The starting design is a 117-residue nanobody directed at a YcaO domain-containing protein from Bacillota, whose sequence here may represent a single domain.

Target: MEDWQKIKIDGVAFIEKCVAEFNVGELVKTPYSKFKVKIFERQNGTFIGFTNLQIKDKDGCPYAGVGHGETIEKALEDTIRYFFEMLEKKDLLTPDDFECVDPYDF

Starting nanobody: EVQLVESGGGLVQPGGSLTLSCAASGFTFEYVMMAWYRQAPGKKRELVAYINIFGGTKYMKSVKGRFTISRDNAKNSVYLQMNSLRAEDTAVYYCAAKDYRTGDKYWGQGTLVTVSS

Here is the predicted structure of the unmutated complex.
Amino acid sequence: MEDWQKIKIDGVAFIEKCVAEFNVGELVKTPYSKFKVKIFERQNGTFIGFTNLQIKDKDGCPYAGVGHGETIEKALEDTIRYFFEMLEKKDLLTPDDFECVDPYDF
Amino acid sequence: EVQLVESGGGLVQPGGSLTLSCAASGFTFEYVMMAWYRQAPGKKRELVAYINIFGGTKYMKSVKGRFTISRDNAKNSVYLQMNSLRAEDTAVYYCAAKDYRTGDKYWGQGTLVTVSS
Repeated sequence: MEDWQKIKIDGVAFIEKCVAEFNVGELVKTPYSKFKVKIFERQNGTFIGFTNLQIKDKDGCPYAGVGHGETIEKALEDTIRYFFEMLEKKDLLTPDDFECVDPYDF
Repeated sequence: EVQLVESGGGLVQPGGSLTLSCAASGFTFEYVMMAWYRQAPGKKRELVAYINIFGGTKYMKSVKGRFTISRDNAKNSVYLQMNSLRAEDTAVYYCAAKDYRTGDKYWGQGTLVTVSS
């Protein structure tokens, strides 16, 4: 456990460290040829990934891909696979089905 | 079991203000997106505002500048501050949560907001 993972401050619910960012190419179903994945290390030593590209659900709410793993690489793979499962659930995709997370927020 | 409980609805005059609250239980807020929807009589339910897990907020065009969504993770609650209310804001307002890991969506029972003189 690294020193930052031990930090406890009243009012702080959790701390995550951004440890990697990847460009992922996708050329068939998405409008931009690539999307980004950020990987965060959690205080418990596991990793979580998120896509910047979101897909709107049936109620119009945008939703990012998300993945988990014991390593950066496993979290990246899980994130991509989950995002592709989200893509496959849609019978027809148009650019209006997608929304990127604001770069300031991501 | 996940539960979402809305409160704060009621009758208000045009130009008035109202604060909706949604108390959530049965999950951690860490990886959950929170949103407010509304449904007016005879219309489809529509997304009003959301706050993503990164803290970013988005609003439908007709409410931007008048409504503010906020979240208090310590209280497991989400709020919708509604200012400058108009008759067209009359609707049942629903709190919704979407779990990023599972894709599961949860709904509250709704709270009625009526804007009338």

All structures and binding outcomes described here are computed, not measured. Residues are numbered sequentially along each chain, without an antibody numbering scheme.

The nanobody lies across target strands that mix hydrophobic and acidic side chains. Its Y31 (CDR1), I53 and F54 (CDR2), and Y100 (CDR3) gather around target F50, while its M33 and Y50 meet target P62. Binder K98 and K105 form salt bridges at target D57, and binder E30 pairs with target R42. Every swap is made in the nanobody, and each variant is compared with its parent, the best design so far.

The first variant is Y31->D + G103->F. Y31 hydrogen-bonds to target E16 and R42 and rests against I48 and F50, while G103 in CDR3 makes a backbone hydrogen bond to target Y63. Relative to the parent, the pair is predicted to strongly disfavor complex formation. No reliable pose emerges, and the effects of the two swaps cannot be separated.

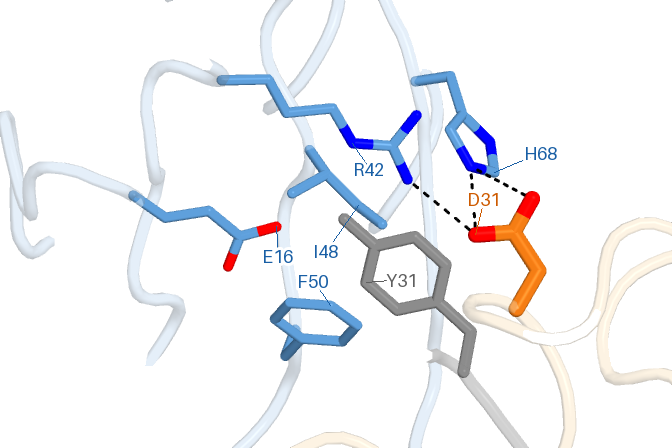
Y31->D near target E16, R42, I48, F50 and H68, with the old side chain gray, the new one orange and target residues blue. The close-ups each come from a single predicted structure, whose polar contacts are dashed; the text goes by what most predictions agree on, which may be fewer bonds.

Y31->D + G56->R combines the same tyrosine replacement with a swap at a CDR2 glycine that grazes target D105. The computed verdict is greatly reduced binding. The variant cannot be placed with confidence, and suspicion falls on the shared aspartate.

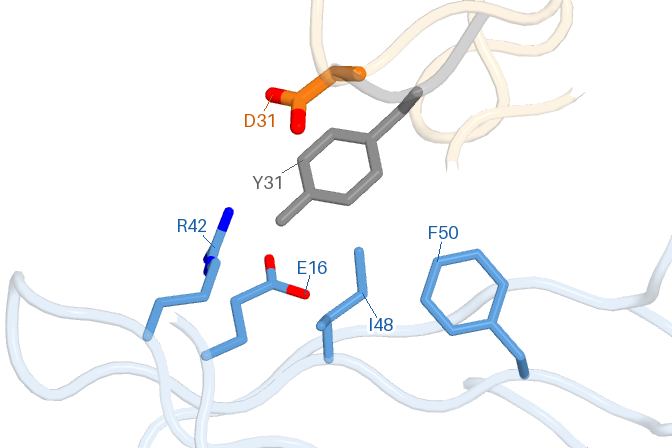
Y31->D beside target E16, R42, I48 and F50.

In Y31->D + K58->R, the accompanying swap keeps the charge of a CDR2 lysine that only brushes target E99. With this pair built in, the target is expected to find the nanobody a far looser partner. The pose is again uncertain, but three losses with different companions implicate D31. It plausibly gives up ring packing and brings a negative charge toward target E16.

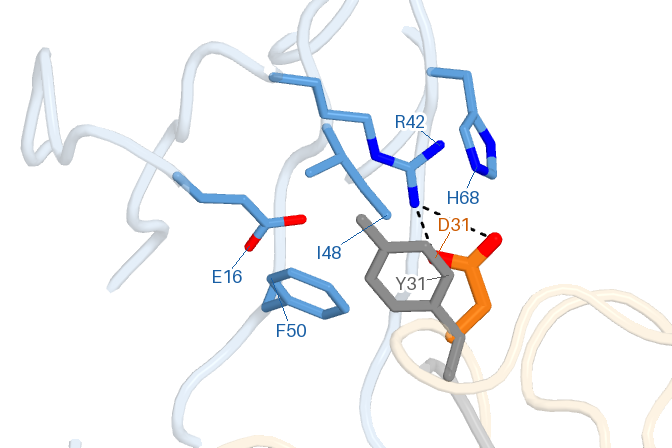
Y31->D among target E16, R42, I48, F50 and H68.

Y100->I + K105->H alters CDR3. Y100 lies against target F50, Y63 and A64, with a backbone hydrogen bond to Y82, and K105 forms salt bridges with target D57 and D59. This variant is predicted to lose affinity. Its contacts are unresolved, though a smaller hydrophobic surface and a mostly neutral histidine could each contribute.

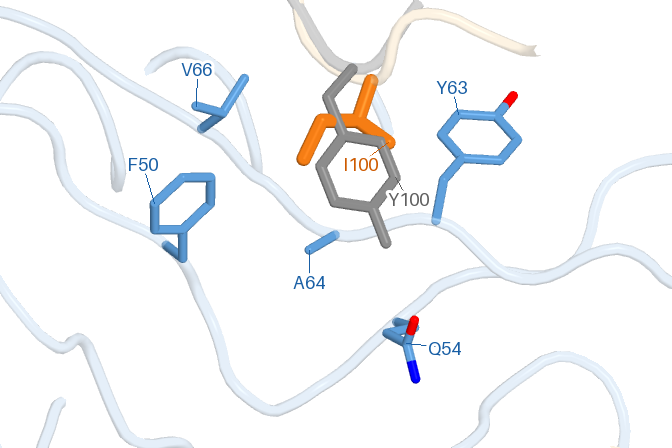
Y100->I with target F50, Q54, Y63, A64 and V66.

E30->V + Y100->I repeats the isoleucine and replaces a CDR1 glutamate that touches target F14 and pairs with R42, close to the like-charged E16. Owing to these swaps, the modelled complex weakens sharply. There is no dependable pose, but any relief of charge repulsion seems insufficient to offset removing both the salt bridge and the ring.

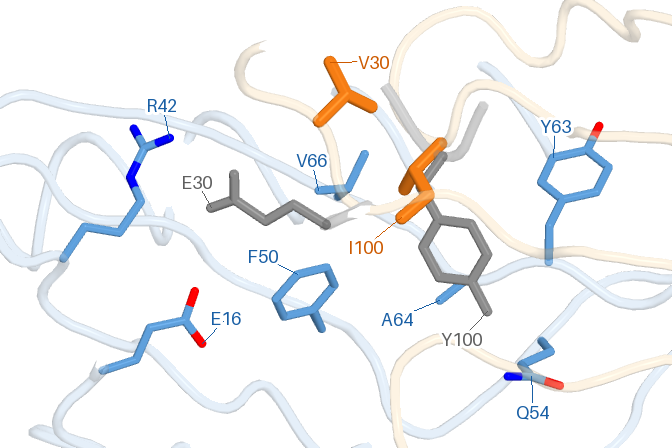
Y100->I and E30->V with target E16, R42, F50, Q54, Y63, A64 and V66.

Y31->Q + M33->V changes two CDR1 residues, the tyrosine over target I48 and F50 and the methionine against target C61 and P62. In the prediction, the pair seems to disfavor complex formation relative to the parent. The binding geometry is unclear; glutamine can hydrogen-bond but lacks a flat ring, and valine may have too little reach.

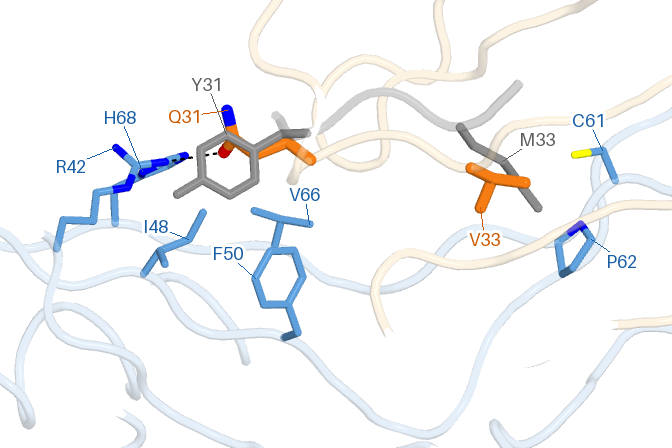
Y31->Q and M33->V with target R42, I48, F50, C61, P62, V66 and H68.

M33->L + K98->N replaces that same methionine and the CDR3 lysine that pairs with target D57 and leans on Y63. The predicted verdict is improved binding, and this variant becomes the parent. L33 keeps the packing against target C61 and P62, while N98 hydrogen-bonds to target D57 and still meets Y63. Binder Y37, L47 and Y50 all gain contact with target C61. The shorter side chains may let this face settle closer, although neither swap can be credited alone.

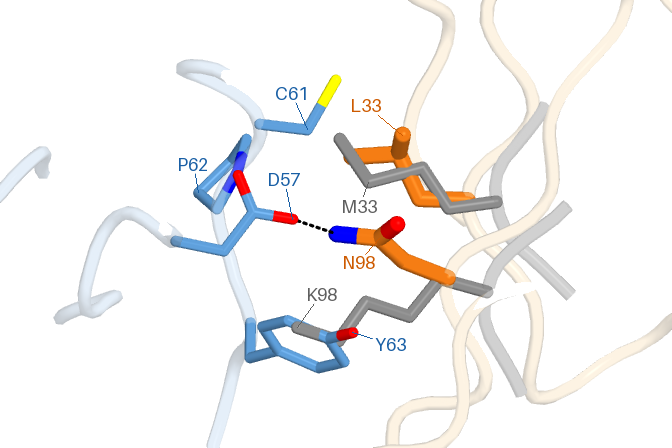
K98->N and M33->L with target D57, C61, P62 and Y63.

G56->R + G103->F puts large side chains on two glycines, one skimming target D105 and the other bonded through its backbone to target Y63. The target is predicted to find this nanobody a much looser partner than the parent carrying L33 and N98. Without a trustworthy pose, the contacts offer no explanation.

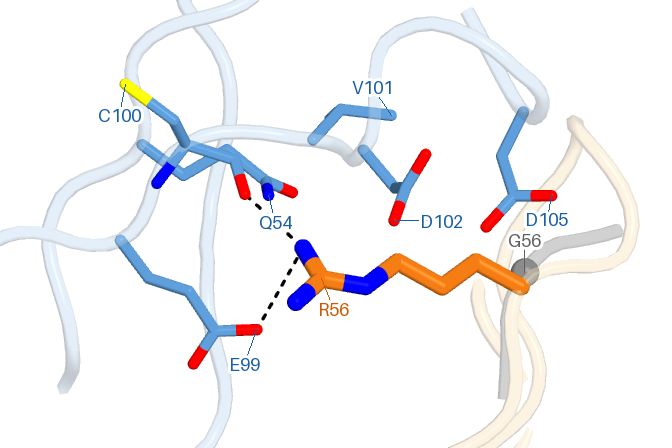
G56->R near target Q54, E99, C100, V101, D102 and D105.

N52->Y + N98->F replaces a CDR2 asparagine in marginal contact with target V101 and the asparagine that engages target D57 and Y63. The variant is expected to lose much of its affinity. Its placement is uncertain, but phenylalanine cannot supply the side-chain hydrogen bond to target D57, and either ring might crowd the interface.

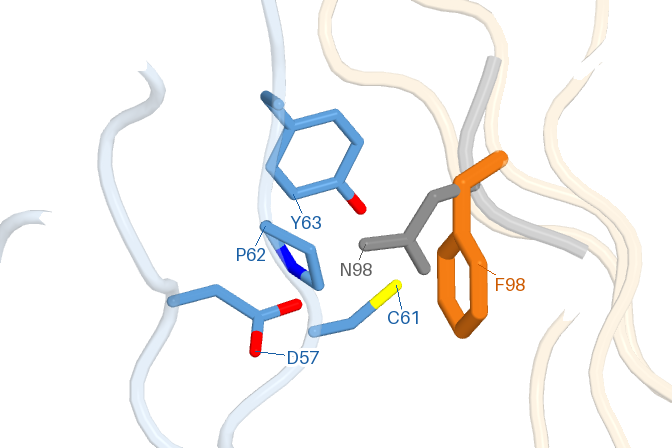
N98->F beside target D57, C61, P62 and Y63.

Y50->H + G103->S changes the CDR2 tyrosine that covers target C61 and P62 and hydrogen-bonds to E99, together with the glycine at target Y63. With these swaps, the computed complex weakens greatly. No clear pose results. One possibility is that histidine is too short and polar to serve both roles of the tyrosine.

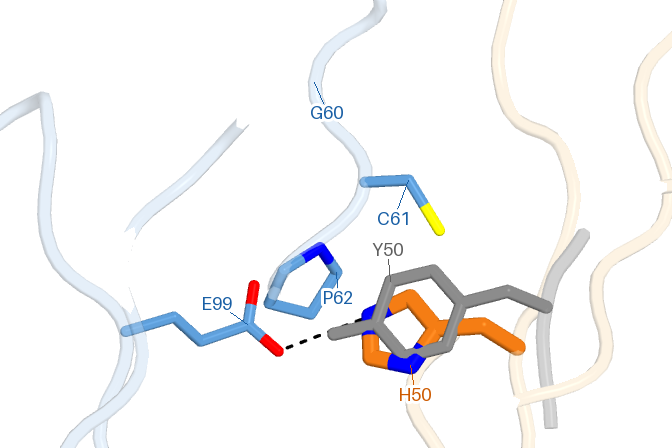
Y50->H with target G60, C61, P62 and E99.

Y31->V + K58->N acts on a parent in which Y31 rests on target I48 and F50, and K58 now forms a salt bridge with target E99. Relative to that parent, the pair is predicted to heavily disfavor complex formation. V31 and N58 scarcely reach those partners. Binder N98 gains contact with target C61 and binder Y100 bonds to the backbone of target P62, but Y50 leaves target C61 and N98 loses its bond to target D57. Both replacements appear too short to preserve the parent's fit.

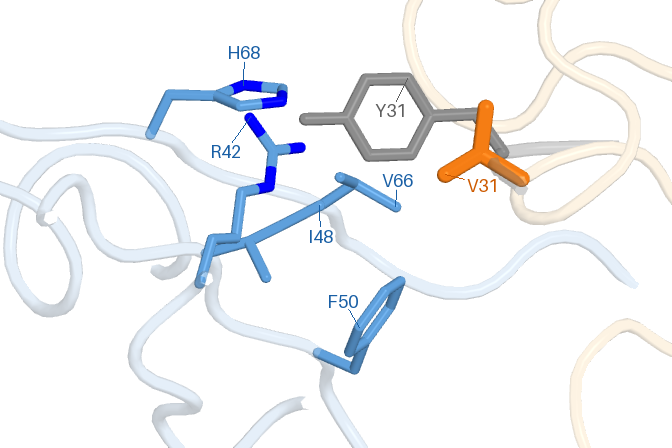
Y31->V among target R42, I48, F50, V66 and H68.

Y31->L + F54->N removes two rings that meet target F50, with F54 also lying against target V101, D105 and F106. The modelled verdict is severely reduced binding. The variant has no convincing pose, and lost aromatic packing around target F50 is a reasonable guess at the cause.

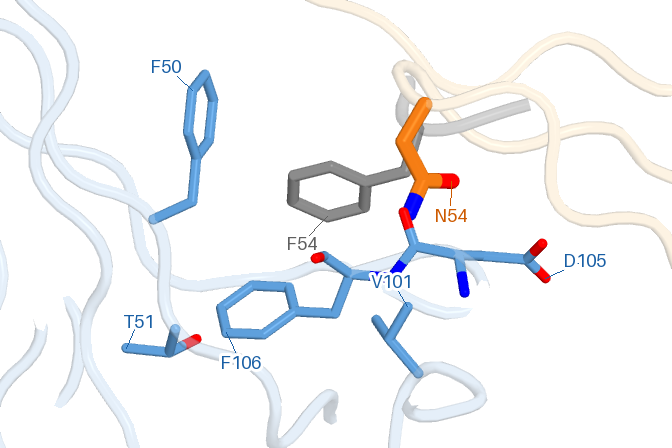
F54->N, overlaid on the parent's pose, with target F50, T51, V101, D105 and F106.

L33->F + T102->H enlarges the leucine on target C61 and P62 and a CDR3 threonine that just reaches target Y82. If both are introduced, the target is expected to find a far looser partner. New contacts cannot be assigned, though a rigid ring may not fit a space that accepts methionine or leucine.

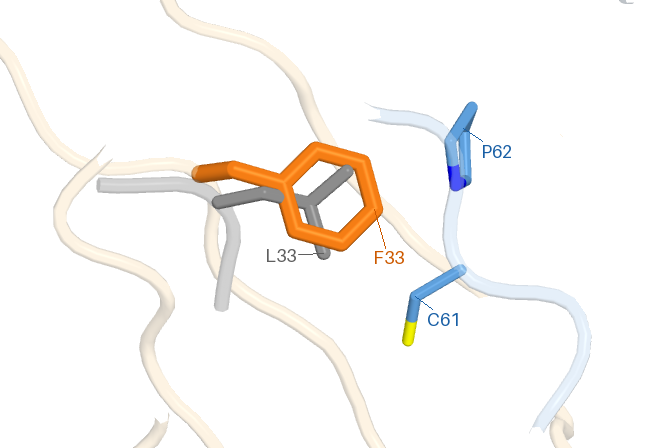
L33->F beside target C61 and P62.

A35->F + Y50->L changes a CDR1 alanine at the edge of target C61 and the tyrosine spanning target C61, P62 and E99. This variant is predicted to suffer a large loss of affinity. Its arrangement is unresolved. Crowding at position 35 is possible, and both variants lacking Y50 fare badly, which suggests that its ring and hydroxyl matter.

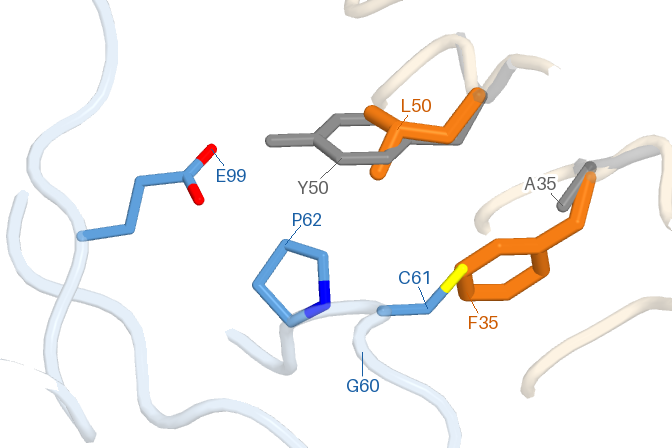
Y50->L and A35->F, overlaid on the parent's pose, with target G60, C61, P62 and E99.

Y31->L + K105->Y replaces the tyrosine on target I48 and F50 and the lysine paired with target D57 and D59. Owing to the pair, the predicted complex weakens markedly. No pose is reliable, but hydrophobicity alone may be insufficient at position 31, and Y105 offers the aspartates no countercharge.

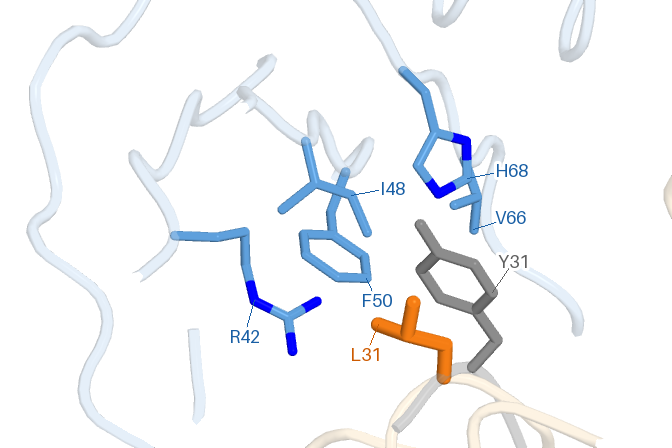
Y31->L with target R42, I48, F50, V66 and H68.

F54->R + G103->F exchanges the ring against target F50, V101, D105 and F106, and the glycine whose backbone bonds to target Y63. Relative to the parent, the pair is predicted to strongly favor complex formation, and both swaps are carried forward. R54 forms a salt bridge with target E16 while lying along F40, F50 and F106, a setting suited to arginine's long stem and flat, charged tip. F103 reaches E85, M86 and K89 on a target helix. Binder I53 and R101 gain packing on target V66 and Y82, respectively. Binder E30 no longer sits close to target E16, and Y31 leaves target I48 and F50.

G103->F also appears in two heavily disfavored variants, so its value may depend on R54, or its earlier companions may have masked it. No variant separates these possibilities.

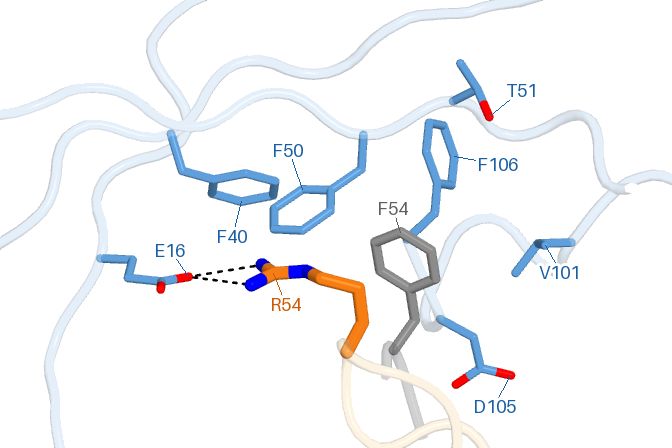
F54->R among target E16, F40, F50, T51, V101, D105 and F106.

E30->I + K105->Y is made on this new parent, where E30 pairs with target R42, and K105 pairs with target D57 and touches D59. The computed verdict is greatly reduced binding. The variant cannot be positioned with confidence. Removal of the salt bridges is a likely cause, consistent with the earlier losses involving either position.

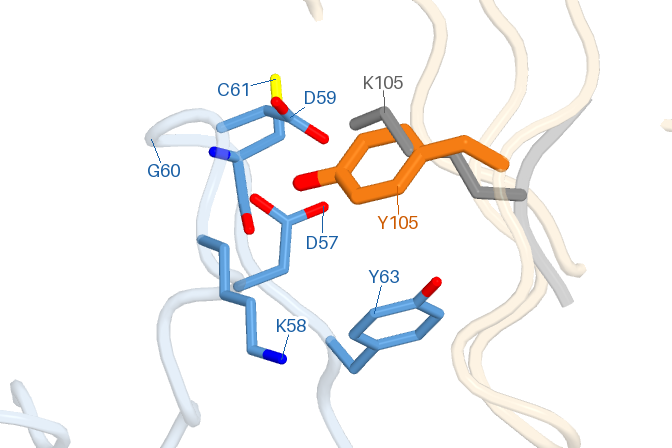
K105->Y, overlaid on the parent's pose, with target D57, K58, D59, G60, C61 and Y63.

R54->W + D99->Y replaces the arginine that engages target E16 and the neighboring rings, plus a CDR3 aspartate that grazes target Y63. The target is expected to find this variant a looser partner. W54 contacts target F50, V101, D105 and F106, as F54 did, and Y99 remains peripheral. Binder E30 regains target F14, and Y31 moves from target V66 back to I48 and F50. Binder L33 loses target C61, and Y37 loses a hydrogen bond to the backbone of target D59. This partial return to the earlier arrangement suggests that aromatic bulk does not make up for the salt bridge.

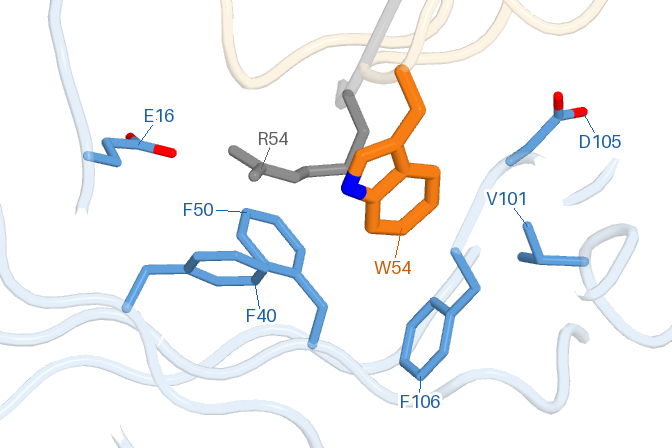
R54->W with target E16, F40, F50, V101, D105 and F106.

The best design overall is M33->L + F54->R + K98->N + G103->F. It has a confidently modelled interface and is predicted to bind far better than the starting nanobody.

Final nanobody: EVQLVESGGGLVQPGGSLTLSCAASGFTFEYVLMAWYRQAPGKKRELVAYINIRGGTKYMKSVKGRFTISRDNAKNSVYLQMNSLRAEDTAVYYCAANDYRTFDKYWGQGTLVTVSS

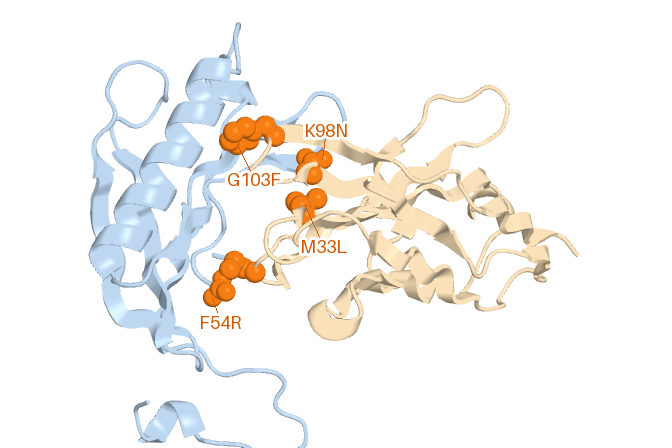
The final complex, with the target pale blue, the binder pale orange and side chains that differ from the start as orange spheres.

The predictions favor a binder that covers the target's hydrophobic strands and matches the charges around them, although paired swaps make each positional preference an inference. Around target C61 and P62, they favor a medium aliphatic residue at binder position 33, supported by Y37, L47 and Y50, with a compact hydrogen-bond donor at 98 for target D57. They favor arginine at 54, which serves both target E16 and the aromatic patch around F50, together with phenylalanine at 103 against the target helix at M86. Binder Y31 and Y100, which finish on target V66, are best kept as tyrosines, and binder E30 and K105 are best kept charged, opposite target R42 and D57. The changes to avoid, by these predictions, are nonaromatic residues at 31 or 100, smaller residues at 50, arginine at 56, added rings at 33, 35, 52 or 98, and loss of the charges at 30 and 105.